# Designing a nanobody against the PH domain of oxysterol-binding protein-related protein 1

The target is the PH domain of human oxysterol-binding protein-related protein 1.

Target sequence: LKRYEGPLWKSSRFFGWRLFWVVLEHGVLSWYRKQPDAVHNIYRQGCKHLTQAVCTVKSTDSCLFFIKCFDDTIHGFRVPKNSLQQSREDWLEAIEEHSA

Starting nanobody, numbered sequentially along the chain: EVQLVESGGGVVQPGGSLRLSCAASGFTFSKYAMYWYRQAAGIERELIAAITSKGKTFYVDSVKGRFTISRDNSENTMYLQMNSLRAEDTGLYYCATEVTYNDDRSAEYWGQGTLVTVSS

Here is the predicted structure of the unmutated complex.
């Protein structure tokens, strides 16, 4: 599996939407405050195993998607609107490759 | 403070059985999904089985029907019963979990691994 990474807004029950540098690697989704932390693999803020994960979207919002994990937790993400190199669909494809 | 310690690995002939244990401490074991991975020489660590806090299980095709994952929340221990072992099951077996500390913070933890060798 290829490492895939970039900025995503992640939903938080207590803090609203927060921007992270998100990394997909070895079937695990990880998020860091900033790209240099991800490069050095330091200060990881959180992670989730993607085994059997299922993604869902809303047709009315092309930046929004959700991941339902094996443990039934649901995590919301938004692709930054000015992302020229990564669409929501790019993220969905990468996540599905890491969840098979 | 979180610790995962695997045990039960060893050398076994093809067709044999082993039972692996993963002793957990430093977190509320009963709340979290647990995972078994294995790593054979020269390849990436691969997920082989998983179990949720409520007992829902998952197995990759290569072990389905031969391996059984289970957990005992009163003993803070996860198990992997490995039957009908084959040479390709040889490798280092790890347990893993992810512990959530608040809404957007979590950490991944791994044991040191226990070696399983299947050879004639």

Nothing here has been measured in a lab: the structures and all effects on binding are computed predictions.

## CDR3 and CDR2, from target Gln45 to Phe70

True or false: is the E98F mutant predicted to bind less tightly than the starting design? True, it is. In CDR3, the binder's Glu98 forms a salt bridge with target Lys48 and hydrogen bonds with the side chain and backbone of target His49. Phenylalanine can supply none of these, which may be why the mutant has no reliably placed complex.

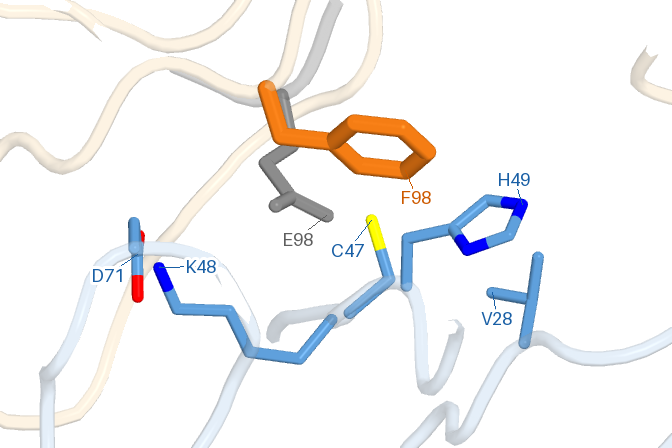
E98F near target Lys48, His49 and Asp71, with the old side chain gray, the new one orange and target residues blue. Here and below, any dashes link polar atoms that lie close in one sampled model; the discussion ignores those that don't recur across predictions.

Do A50W and S106M together improve or spoil predicted binding? They spoil it badly. Ala50 in CDR2 rests against target Phe70, while Ser106 in CDR3 hydrogen bonds to the target backbone at Gln45 and Cys47. Larger side chains may crowd these sites, but the mutant's placement is uncertain, and neither substitution can be blamed alone.

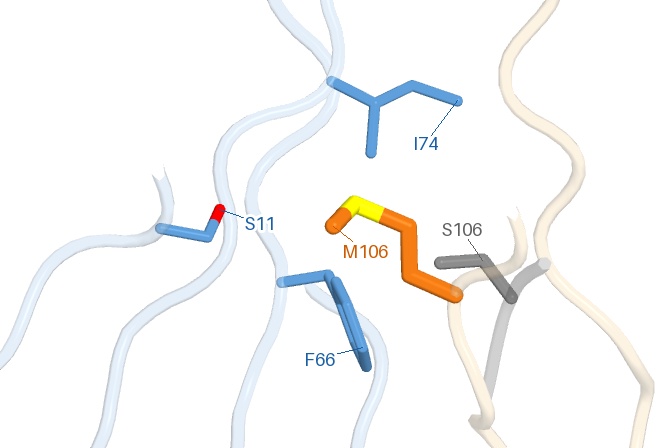
S106M near target Ser11, Phe66 and Ile74, with the old binder laid onto the new pose.

Is it true that with S106Y alone, the nanobody is no longer expected to bind as well? Yes, modelled binding weakens, and no dependable pose emerges. Serine's small size probably helps CDR3 lie close to the target backbone, where a tyrosine ring would be hard to fit.

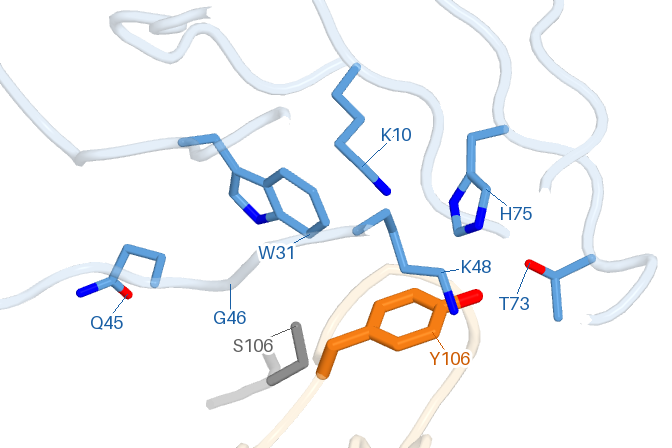
S106Y with target residues including Trp31, Gln45 and Gly46.

Is computed binding worse or better with F58A? Worse. Phe58 in CDR2 lies against target Gln52 and Phe70. Alanine removes the ring, and presumably that packing, though the new arrangement is too uncertain to interpret. The starting design remains the current lead.

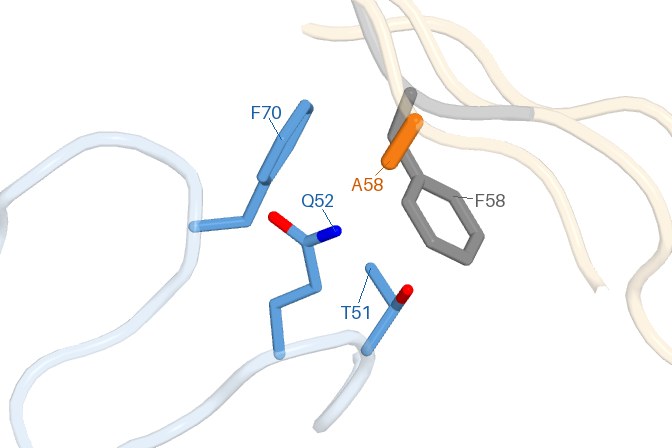
F58A beside target Thr51, Gln52 and Phe70.

## Around target Phe70 and Arg44

Does pairing A33T with T52S make a better, worse or equivalent binder? A better one, by prediction. In CDR1, Ala33 only grazes target Asp71, whereas Thr33 reaches target Phe70. Binder position 52 contacts that same ring as either threonine or serine, and the binder's Asp104 gains a salt bridge to target Lys10. This mutant cannot separate the two substitutions, and both pass into the current lead.

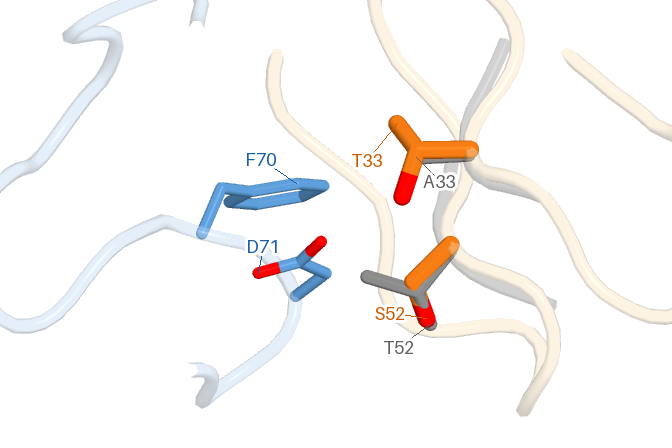
A33T and T52S beside target Phe70 and Asp71.

True or false: does E108L loosen predicted binding relative to the current lead? False; it tightens it, and Leu108 is kept. Glu108 in CDR3 forms a salt bridge with target Arg44 and sits against Cys47, while leucine only brushes those two and His49. The contacts do not explain the gain, although leucine may be cheaper than a charged group to shield from water.

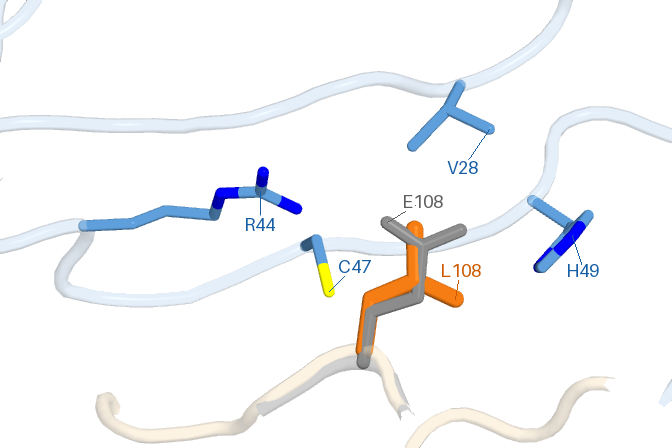
E108L among target Val28, Arg44, Cys47 and His49.

Does L108I tend to help or harm modelled binding? It seems to do neither, so leucine stays. Isoleucine fits more closely against target Val28, Cys47 and His49, and the binder's Asp103 and Asp104 pick up contacts too. Either hydrophobic side chain appears adequate, and extra contacts need not mean a better design.

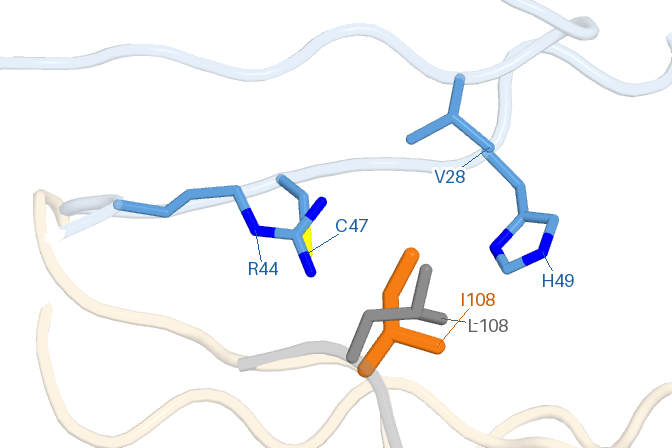
L108I among target Val28, Arg44, Cys47 and His49.

Is it true that the reversion T33A is expected to bind less well than the current lead? Yes, so Thr33 stays. Because Ser52 is unchanged, this isolates a contribution from the threonine. The contacts offer little explanation: alanine also meets target Phe70 here, and new contacts appear elsewhere. Threonine may simply fill the space better.

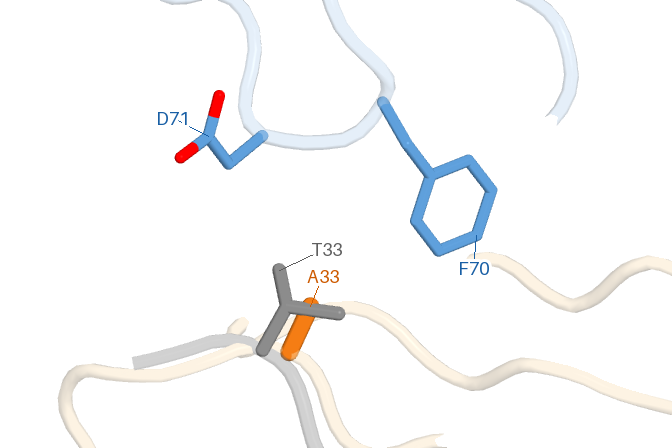
T33A beside target Phe70 and Asp71.

## CDR3 and the target's basic side chains

Is predicted binding worse or better with D104E? Neither; it is about the same. The binder's Asp104 pairs with target Arg18 and makes a backbone hydrogen bond to Trp31. The longer glutamate keeps a hydrogen bond to target Ser12 but turns to Arg13 and Phe14, while some framework contacts disappear. Trading one arginine partner for another may roughly balance out, and Asp104 is retained.

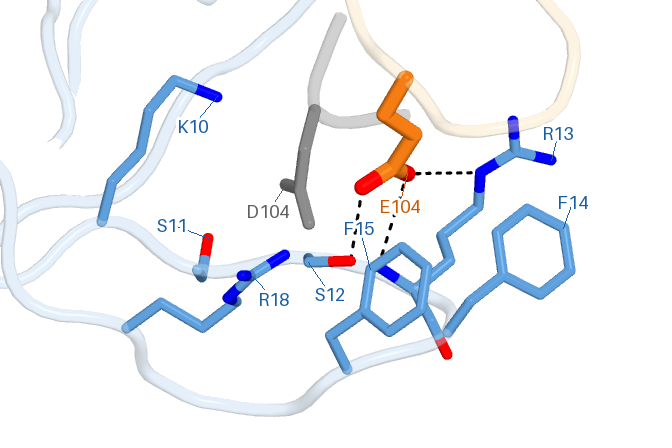
D104E with target residues including Ser12, Arg13, Phe14 and Arg18.

How does E98S rate: better, worse or equivalent? Far worse in the prediction, with no trustworthy pose. Serine is uncharged and probably too short to reproduce Glu98's salt bridge to target Lys48 and hydrogen bonds to His49.

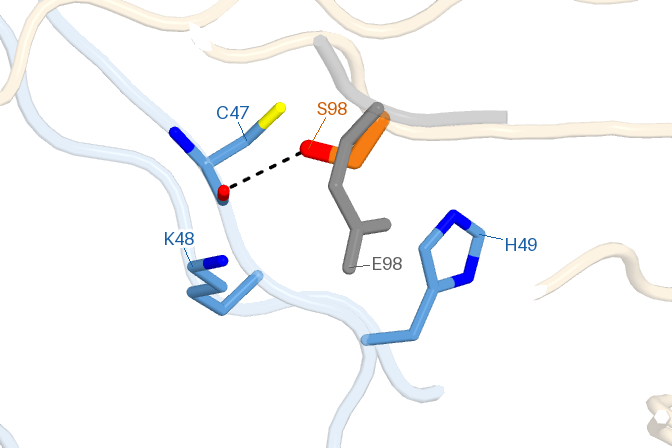
E98S beside target Cys47, Lys48 and His49.

True or false: is the E98Q mutant computed to bind less tightly than the current lead? True, by a wide margin, and its placement is again uncertain. Glutamine has nearly glutamate's shape and can still hydrogen bond, but it cannot form the salt bridge to target Lys48. Together, the replacements at this position suggest that the negatively charged carboxylate itself matters. Glu98 stays.

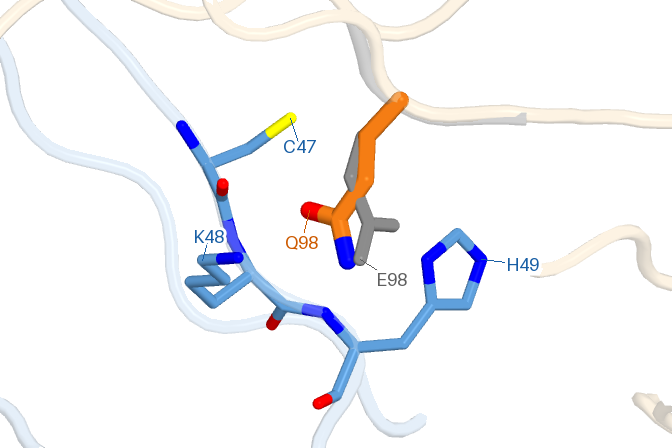
E98Q beside target Cys47, Lys48 and His49.

Does R105H improve or spoil expected binding? Apparently neither. Arg105 in CDR3 hardly reaches target Gln45, whereas histidine lies against it and forms a hydrogen bond. Neighbouring binder residues gain contacts, but framework packing against target His26 and His49 is lost. These shifts may cancel, and the current lead keeps arginine.

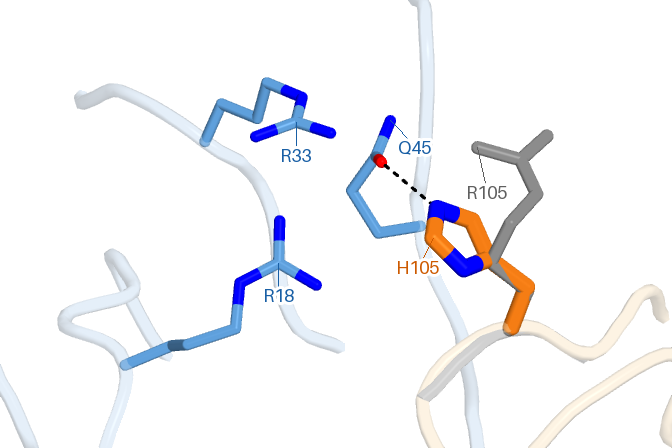
R105H with target Arg18, Arg33 and Gln45.

## The binder's loops around target Gly46, His49 and Phe70

Is it true that with Y35Q and K54R, predicted binding falls short of the current lead? Yes, far short. Tyr35 in CDR1 leans on target His49, while Lys54 in CDR2 only skims target Asp72. Losing the aromatic ring is a plausible cause, but the substitutions come together and the mutant has no reliable pose to inspect.

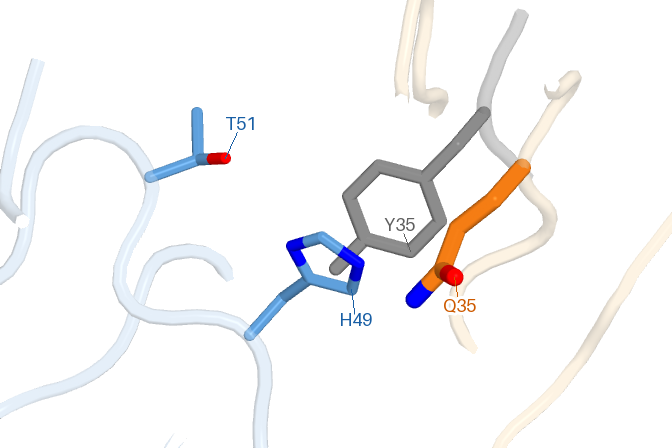
Y35Q beside target His49 and Thr51.

Is modelled binding worse or better with A107P? Better, and Pro107 joins the current lead. This CDR3 position makes only glancing contact, with target Cys47 before and Gln45 and Gly46 after. Nearby, the binder's Asp103 gains a backbone hydrogen bond to target Lys10 and packing against Ser12. Binder Asp104 settles against target Arg18, although binder Ser106 loses a hydrogen bond to the Cys47 backbone. Proline restricts backbone motion, so it may hold the loop in a favorable shape.

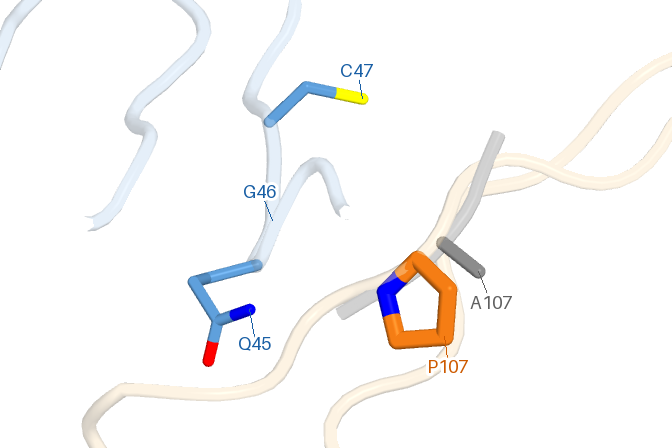
A107P beside target Gln45, Gly46 and Cys47.

Does F58L give a better, worse or equivalent binder? A much worse one, as computed. Leucine still touches target Thr51 and Phe70 but loses Gln52, and the binder's Ser52 and Lys56 stop packing against Phe70. New contacts with target Asp71 and His49 evidently do not compensate. As with F58A, the result suggests that this patch depends on a broad, flat ring.

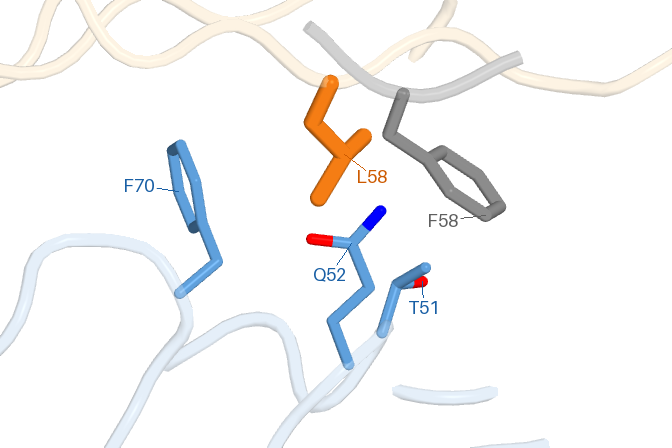
F58L beside target Thr51, Gln52 and Phe70.

True or false: is Y35L predicted to hold the target less tightly than the current lead does? True, much less tightly. Leucine meets target His49 just as tyrosine does, so the local contacts do not explain the drop. Farther off, CDR3 contacts shift, with the binder's Asp103 losing interactions with target Lys10, Ser12 and Arg13 as its neighbours gain others. An aromatic ring may suit histidine better than a branched chain does.

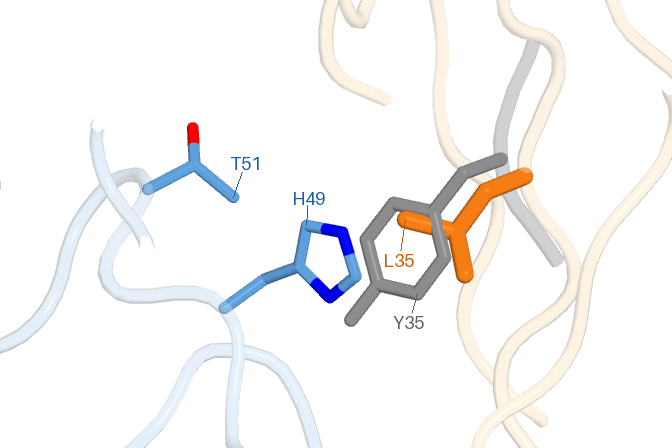
Y35L beside target His49 and Thr51.

Does P107N tend to help or hurt predicted binding? It hurts, so proline stays. Asparagine trades faint contact with target Gln45 and Gly46 for equally faint contact with Arg44 and Cys47. Despite gains elsewhere, the binder's Tyr37 and Glu98 lose packing against target His49, and Glu98 loses a hydrogen bond to it. This fits the idea that proline acts through loop shape.

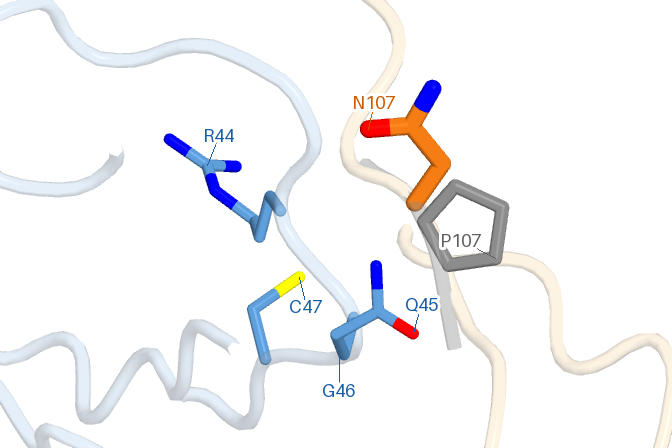
P107N beside target Arg44, Gln45, Gly46 and Cys47.

## The whole interface

The best design overall carries A33T, T52S, A107P and E108L. It is predicted to bind far better than the starting nanobody, with a confidently modelled interface.

Final sequence: EVQLVESGGGVVQPGGSLRLSCAASGFTFSKYTMYWYRQAAGIERELIAAISSKGKTFYVDSVKGRFTISRDNSENTMYLQMNSLRAEDTGLYYCATEVTYNDDRSPLYWGQGTLVTVSS

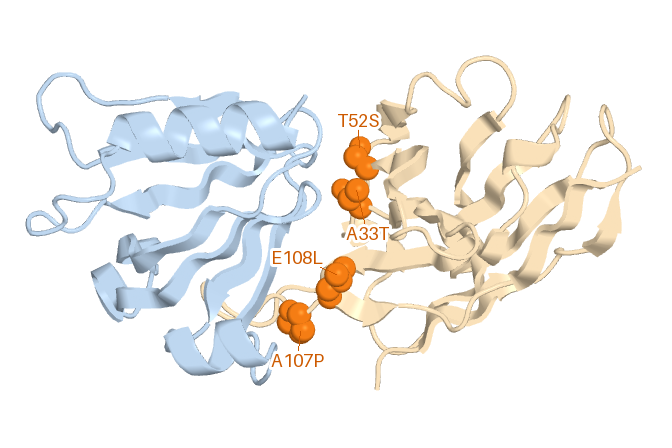
The final complex, with the target pale blue, the binder pale orange and side chains that differ from the start as orange spheres.

The predictions favor a binder that grips two patches. At target Lys48 and His49, they call for glutamate at binder position 98 and tyrosine at 35, with the untested Tyr37 alongside. Around target Phe70, they prefer phenylalanine at binder position 58 and threonine at 33, with the small Ala50 and Ser52 completing the contact.

Along CDR3, the favored pattern is a small serine at 106 against the target backbone, proline at 107, and leucine or isoleucine at 108. Position 104 accepts either acidic residue near the target's arginines, and 105 accepts arginine or histidine. The predictions argue against removing the charge at 98, replacing the rings at 35 or 58, adding bulk at 106, or giving up the proline at 107.